# Mutating a minibinder against a Dietzia acyl-CoA dehydrogenase

The surface this binder covered on acyl-CoA dehydrogenase from Dietzia was mostly helical: a strip of valines, leucines and alanine, bordered by charged side chains. The binder, 69 residues long, laid two helices along it. All structures and binding outcomes here were predicted by computation, and none was measured.

Target sequence: MRSRILIALAAEQVGLARRCLEMAVEYAGTRQQFGRTIGSFQGIKHKLVDLLVAIELAEATVLDASGGAEQGSDGPSAAEVADLAAASRVLASRAAMTAAEEAIQVHGGIGFAWEHPLHHYFRRAKADQLLFGDEYAYVQAIGESLTAR

Starting binder: DEERRLEWIERVEELVEEVKDYAVEKFDEFLEALDDPDSDDDAREAFREFVREVVRAFREGWRELRRER

Modelled complex:
Amino acid sequence: MRSRILIALAAEQVGLARRCLEMAVEYAGTRQQFGRTIGSFQGIKHKLVDLLVAIELAEATVLDASGGAEQGSDGPSAAEVADLAAASRVLASRAAMTAAEEAIQVHGGIGFAWEHPLHHYFRRAKADQLLFGDEYAYVQAIGESLTAR
Amino acid sequence: DEERRLEWIERVEELVEEVKDYAVEKFDEFLEALDDPDSDDDAREAFREFVREVVRAFREGWRELRRER
């Protein structure tokens, strides 16, 4: 039961992160400062790339965890599904918060505007982060699992 | 199995770094595509191509990593 809830939350967080990234990359590829697109500046480029890869890792763990419940004998064990669910929750929460924060930063002043949708995505990312404990609680649970034998 | 999980995490981190290096190159190609006067693609299509190539590279590496597990 808890693993399915964590997987569903993580999947929603991946989707939220991806929408934030899409807005940020599109803006970075069209907005110009100093005669070049802002995406060409190395700091912005590397942040957006880091976000894309983080999102793909989180989605991969969500898909692996969700596939285990439906694949029968060839899928991961219940213990493996629980680990994947916890990992997906941590990775998806980090991706969603980072994506929302970086998307706002990339948009600059307009990213803070009430009319821009990014404010709603940031608020949702924060709420999702808190729904079933904070990230630190999941990190502690993973650490305890790693020390158990 | 704890040692096995730590090795897995390290392998995942290596994959992430390799894909990040590749993604930086593809991001530059995305920006060049936006400047191409012969292209009738808009920024949205150029973004989709950038994402598609990076995702393909990540998923190929992820698939191989899963086989070794």
């Amino acid at each position: 039961m808890r693993s399915r809830i964590l997987i569903a939350l993580a999947a929603e967080q991946v989707g939220l992160a991806r929408r934030c990234l899409e807005m940020a990359v599109e803006y970075a590829g069209t907005r110009q400062q100093f005669g070049r697109t802002i995406g060409s500046f190395q700091g912005i480029k590397h942040k957006l790339v880091d976000l894309l890869v983080a999102i793909e890792l989180a989605e991969a763990t969500v898909l692996d965890a969700s596939g285990g419940a439906e694949q029968g004998s060839d899928g991961p064990s219940a213990a493996e599904v629980a680990d994947l669910a916890a990992a997906s929750r941590v990775l998806a929460s980090r991706a969603a918060m980072t994506a929302a924060e970086e998307a706002i930063q990339v948009h600059g002043g307009i990213g803070f505007a009430w009319e821009h949708p990014l404010h709603h995505y940031f608020r949702r990312a924060k709420a999702d982060q808190l729904l079933f404990g904070d990230e630190y609680a999941y990190v502690q649970a993973i650490g305890e699992s790693l020390t158990a034998r | 199995d704890e040692e096995r999980r730590l090795e897995w995490i390290e392998r995942v981190e290596e994959l992430v770094e390799e894909v990040k290096d590749y993604a930086v190159e593809k991001f530059d190609e995305f920006l060049e595509a936006l400047d191409d006067p012969d292209s009738d693609d808009d920024a949205r299509e150029a973004f989709r191509e950038f994402v598609r190539e990076v995702v393909r590279a990540f998923r190929e590496g992820w698939r191989e990593l899963r086989r070794e597990r």

Each mutant was compared with the baseline, the best design up to that point. Target residues are always labelled as such, and all others belong to the binder.

## F27->W and P37->S

This pair was predicted to be strongly affinity-enhancing. On the first helix, F27 had rested against target G39, K45, L48 and V49. Tryptophan kept those contacts, reached target V25 and formed a hydrogen bond to the backbone of target G39, which phenylalanine's ring cannot do.

Loop position 37 had no lasting contact before or after, so the tryptophan was the likelier cause, though it was not tested alone. Both mutations entered the baseline.

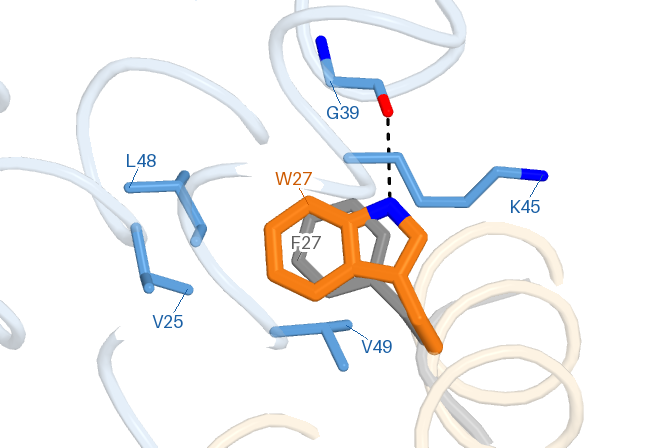
F27->W beside target V25, G39, K45, L48 and V49, with the old side chain gray, the new one orange and target residues blue. In every panel, a dashed line is a polar contact in that particular model; some don't hold up in repeat predictions, and the text doesn't count them.

## L34->Y and F58->D

When these mutations were examined, predicted binding was greatly diminished. L34, in the loop, had touched target G29, while F58, on the second helix, had lain against target E56 and L57. The mutant could not be placed reliably, leaving its contacts unknown. Aspartate plausibly removed hydrophobic cover and brought negative charge beside target E56. Neither mutation was kept.

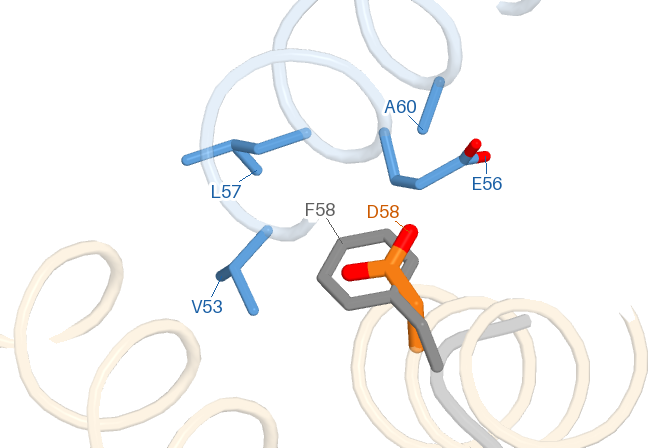
F58->D with target V53, E56, L57 and A60.

## R4->L and R59->F

With this pair, the modelled association seemed to deteriorate. Position 4 had no persistent contact in either form. On the second helix, R59 had formed salt bridges with target E56 and E59; phenylalanine instead met target L63, and the binder shifted. A hydrophobic contact was probably a poor exchange for charge pairing along this acidic edge. The baseline stood.

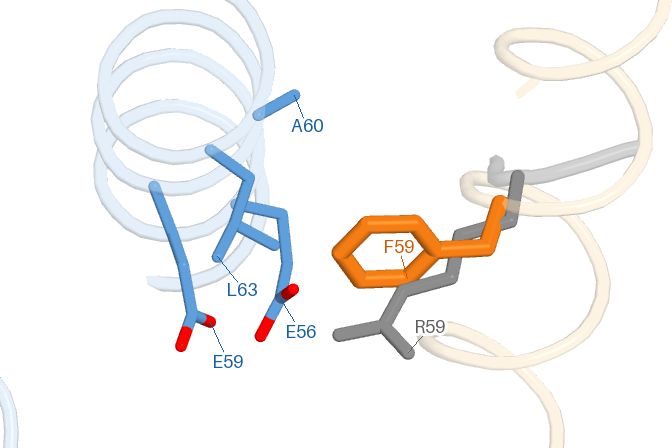
R59->F with target E56, E59, A60 and L63.

## A23->H and V55->L

The predicted change in binding here was a large decrease. A23 on the first helix had sat against target V49, and V55 on the second against target E56. No dependable arrangement emerged for the mutant. Both replacements were bulkier, so crowding at either site was a reasonable guess. Both were discarded.

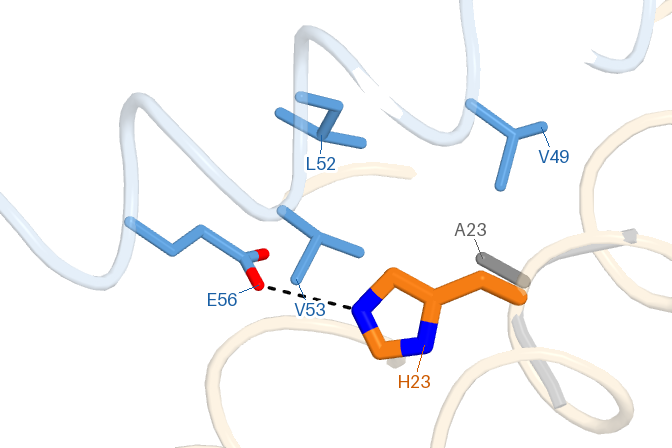
A23->H with target V49, L52, V53 and E56.

## V16->D and F30->Y

These first-helix substitutions reduced predicted affinity. V16 had nestled against target V53, which aspartate only grazed, whereas tyrosine preserved the contact between position 30 and target V25. That pointed toward the aspartate, since a carboxylate is costly to bury against a valine, but the effects were not separated. The baseline was unchanged.

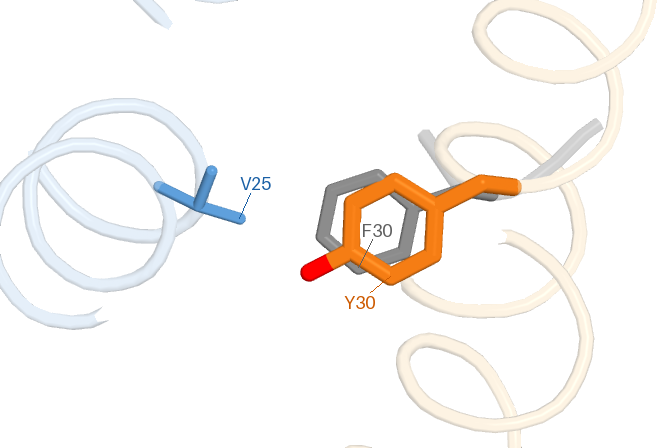
F30->Y with target V25.

## F47->S

This single mutation was computed to be strongly affinity-enhancing. On the second helix, F47 had contacted target E22 and V25, and serine now met target V25 and E26. Other contacts appeared too: W27 with target A28, F30 with target G29, and R44 with target E26.

The large ring may have been propping this end of the binder away from the surface, so that a small side chain let its neighbours settle in. S47 joined the baseline.

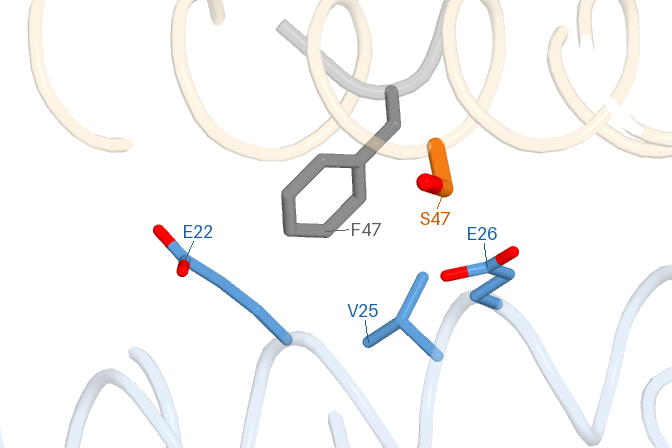
F47->S with target E22, V25 and E26.

## W62->R

When arginine was tried here, predicted binding was diminished. W62, late in the second helix, had covered target L57, A60 and D64. Arginine still touched target A60 and made a salt bridge with target D64, but it left target L57, and F58 lost target V53. The new charge pair apparently could not replace a broad ring over hydrophobic residues. W62 stayed.

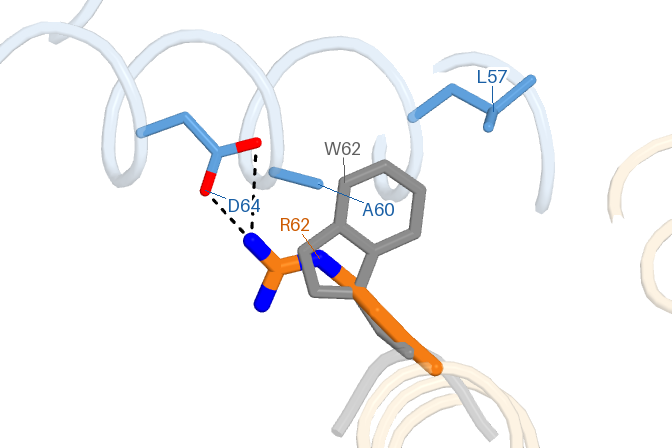
W62->R with target L57, A60 and D64.

## F58->H

With F58->H, the modelled association seemed to hold. Phenylalanine had spanned target V53, E56 and L57. Histidine retained only target E56, and R59 lost its salt bridge to that residue. These losses did not explain the level outcome, although a flat ring may have filled enough of the same space. The baseline kept F58.

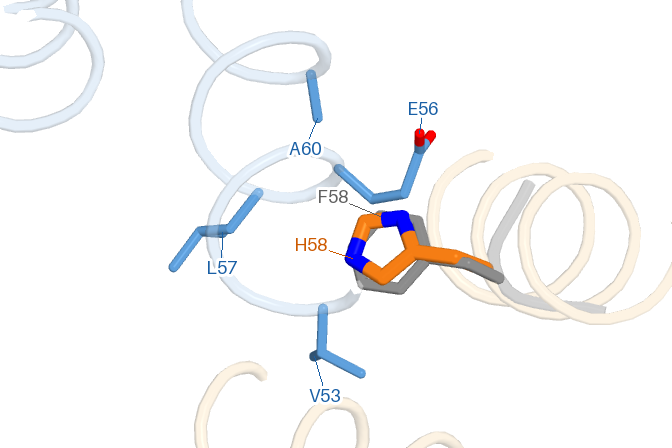
F58->H with target V53, E56, L57 and A60.

## L31->K

The computed change in binding for L31->K was essentially none. Near the end of the first helix, leucine had leaned on target G39 and S40; lysine met target F41 and Q42 as the binder moved. W27 gave up target V25, A28 and its hydrogen bond to target G39, gaining target F41 and a hydrogen bond to target Q42. V19 also reached target V53. Gains and losses may have cancelled, and the mutation was not adopted.

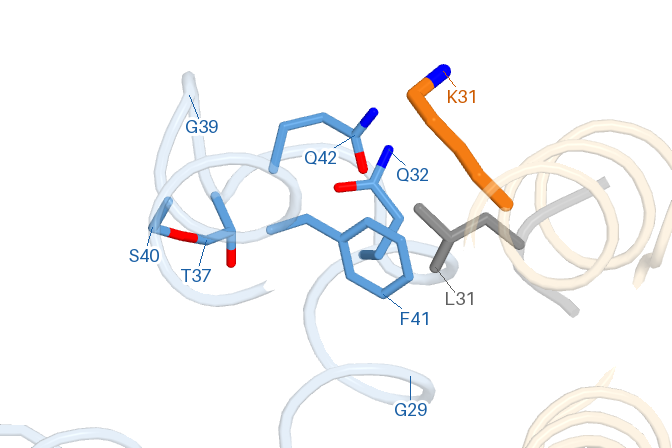
L31->K with nearby target residues, including G39, S40, F41 and Q42.

## F30->T and V55->G

These substitutions enhanced predicted affinity. F30 had touched target V25 and G29, but threonine made no lasting contact. V55 had pressed against target E56, which glycine only brushed. Elsewhere, V19 gained target V53, W27 gained target G29 and V51 gained target V25, while R59 no longer sat near the like charge of target R18. W27 did lose target L48, and F50 lost target V25.

Removing bulk may have let the helices seat better, despite glycine's usual cost to helix stability. Neither mutation could be credited alone, and both entered the baseline.

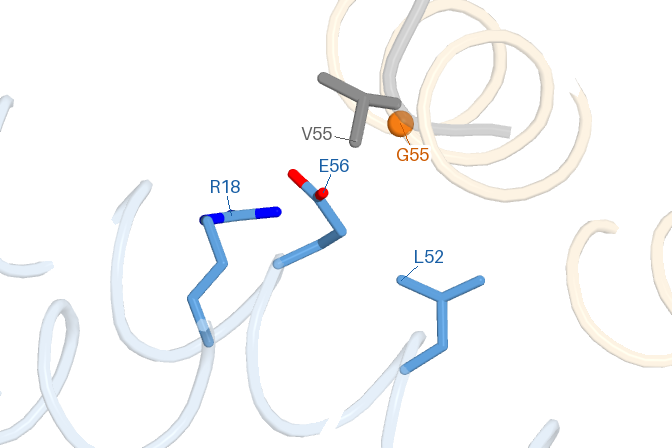
V55->G with target R18, L52 and E56.

## V54->H and R66->A

This second-helix pair was predicted to be strongly affinity-reducing. Histidine kept valine's contact with target L52, but alanine lost the packing and salt bridge that R66 had made with target D64. The binder shifted: W27 traded target A28 and G29 for target L48, V51 traded target V25 for target R18, and R48 met target E22. The missing charge pair, a larger polar ring against leucine, or both could have been responsible. Neither was retained.

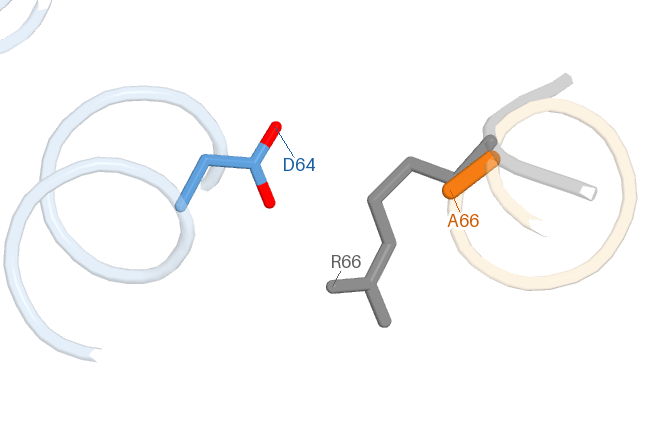
R66->A with target D64.

## R44->K and W62->T

In this mutant, predicted binding was greatly diminished. Lysine at 44 touched target E26 just as arginine had. Threonine at 62, however, lost tryptophan's contacts with target L57 and A60 and its hydrogen bond to target D64, while V19 slipped off target V53. Together with W62->R, this suggested that the site needed tryptophan's broad surface. The baseline stood.

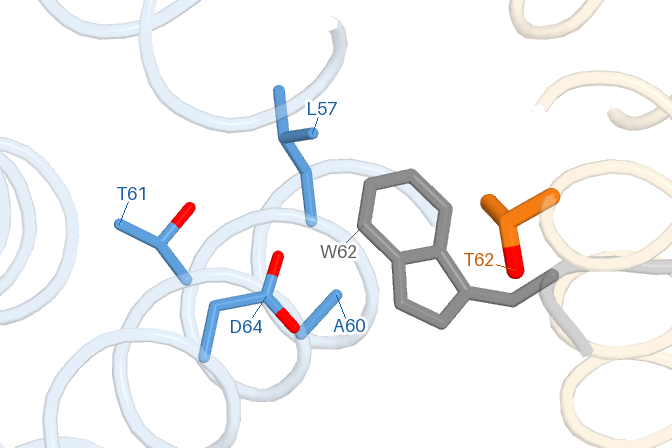
W62->T with target L57, A60, T61 and D64.

## L31->R and R59->K

With these mutations, the computed association seemed to weaken. Arginine at 31 abandoned leucine's contacts with target G39 and S40 without finding new partners, as lysine had earlier, and W27 lost target G29. K59 kept the salt bridge to target E56 and added one to target E59, but also approached the positive target R18. Lost packing and repulsion were both plausible costs. The pair was dropped.

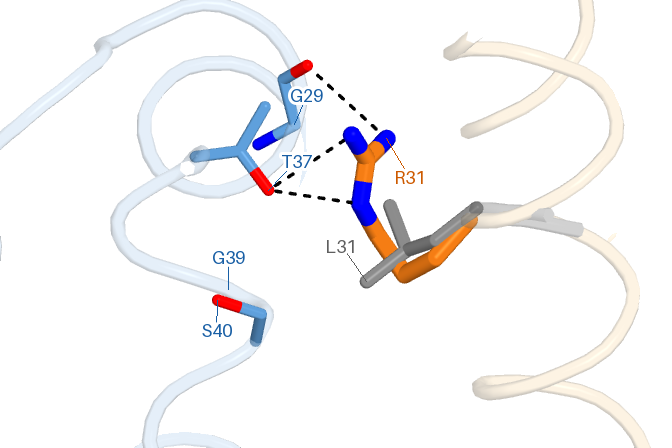
L31->R with target G29, T37, G39 and S40.

## F58->E and R66->H

The predicted effect on binding was a large decrease. F58 had covered target V53, E56 and L57, and R66 had paired with target D64. The mutant's position was too uncertain to read contacts from. As with F58->D, an acid probably suited this hydrophobic and acidic patch poorly, and a mostly uncharged histidine would be a weak partner for aspartate. Neither mutation was carried forward.

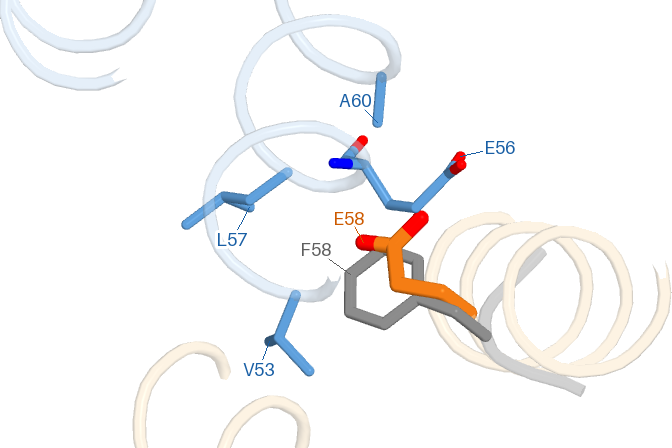
F58->E with target V53, E56, L57 and A60.

## W8->I and R66->K

These substitutions were about neutral for predicted affinity. Early in the first helix, W8 had made no consistent contact, whereas isoleucine reached target L146 and T147. Lysine at 66 preserved the packing and salt bridge with target D64, suggesting that either positive side chain could serve. R69 also came against the like-charged target R149, perhaps offsetting the new packing. The baseline remained as it was.

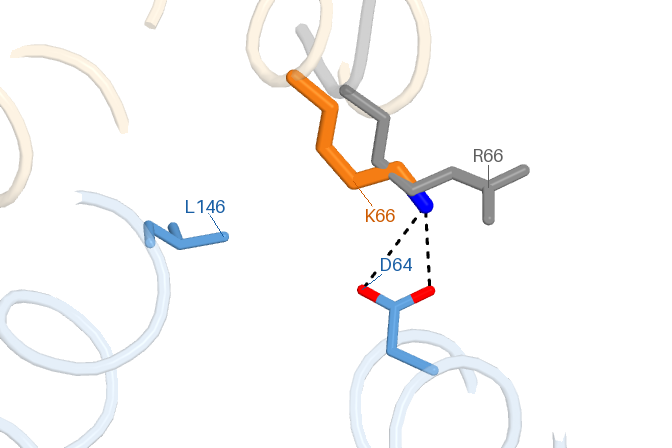
R66->K with target D64 and L146.

## R5->E and F58->I

This pair was computed to be strongly affinity-reducing. R5, near the start of the first helix, had no stable contact, and glutamate only skimmed target A148. Isoleucine at 58 kept target V53 and E56 but exchanged target L57 for target L52.

Those modest changes did not readily explain so large a drop, especially as histidine had lost target L57 without penalty. A branched side chain may have fitted worse than a flat ring, though R5->E could also have contributed. Both were set aside.

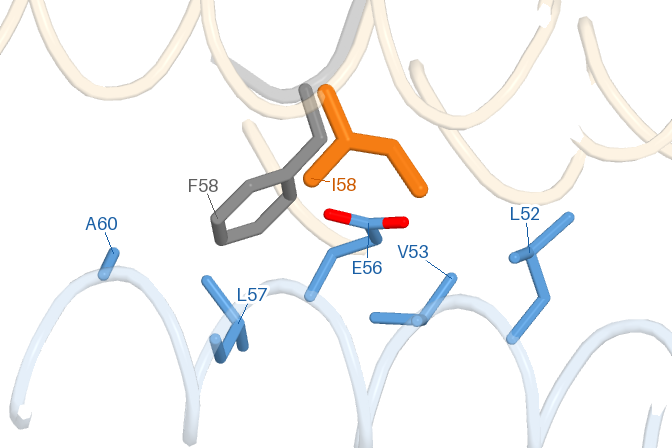
F58->I with target L52, V53, E56, L57 and A60.

## R44->L

When R44->L was examined, predicted binding was essentially unaffected. Early in the second helix, leucine lay against target E26 as arginine had, and L31 picked up target T37 in a loop. The contact at 44 therefore seemed to depend little on positive charge. The baseline kept R44.

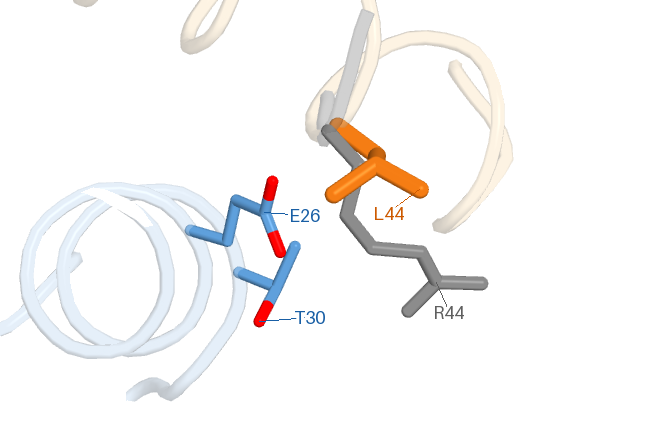
R44->L with target E26 and T30.

## The final design: F27->W, F30->T, P37->S, F47->S and V55->G

The best design overall was the baseline established by F30->T and V55->G. It carried five mutations, had a confidently modelled interface and was predicted to bind far better than the starting binder.

Final binder: DEERRLEWIERVEELVEEVKDYAVEKWDETLEALDDSDSDDDAREASREFVREVGRAFREGWRELRRER

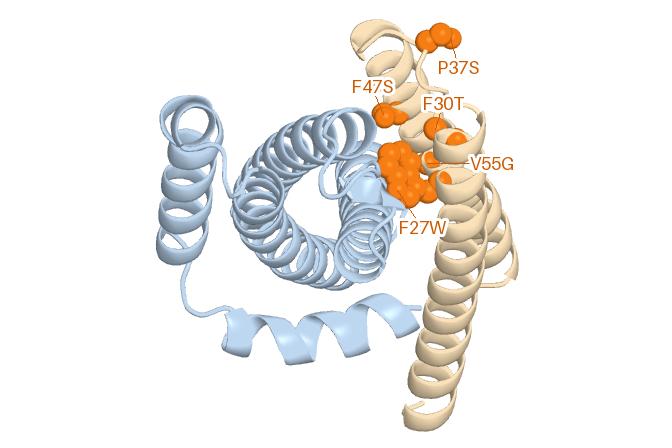
The whole final complex, with the target pale blue, the binder pale orange and side chains that differ from the start as orange spheres.

## What this target wanted from a binder

The predictions favored hydrophobic cover along the central strip. V16, V19, A23 and V24 lay over target V53 and V49, while F50 and V54 met target L52. Rings appeared to anchor the ends: tryptophan at 27, hydrogen-bonded to the backbone of target G39, and tryptophan at 62, over target L57 and A60. Position 58 suited phenylalanine and tolerated histidine.

Around the rim, the favored design matched charges. K20 paired with target D50, D28 with target K45, R48 with target E26, R59 with target E56, and R66 with target D64. Lysine appeared acceptable at 66, and position 44 tolerated leucine.

The predictions also favored small side chains near the anchors, most clearly serine at 47 and, as a pair, threonine at 30 with glycine at 55. They argued against replacing W62. On the less certain evidence of paired mutations, they also argued against acids at 16 or 58, isoleucine at 58, extra bulk at 23, 54 or 55, and removing the positive charge at 59 or 66.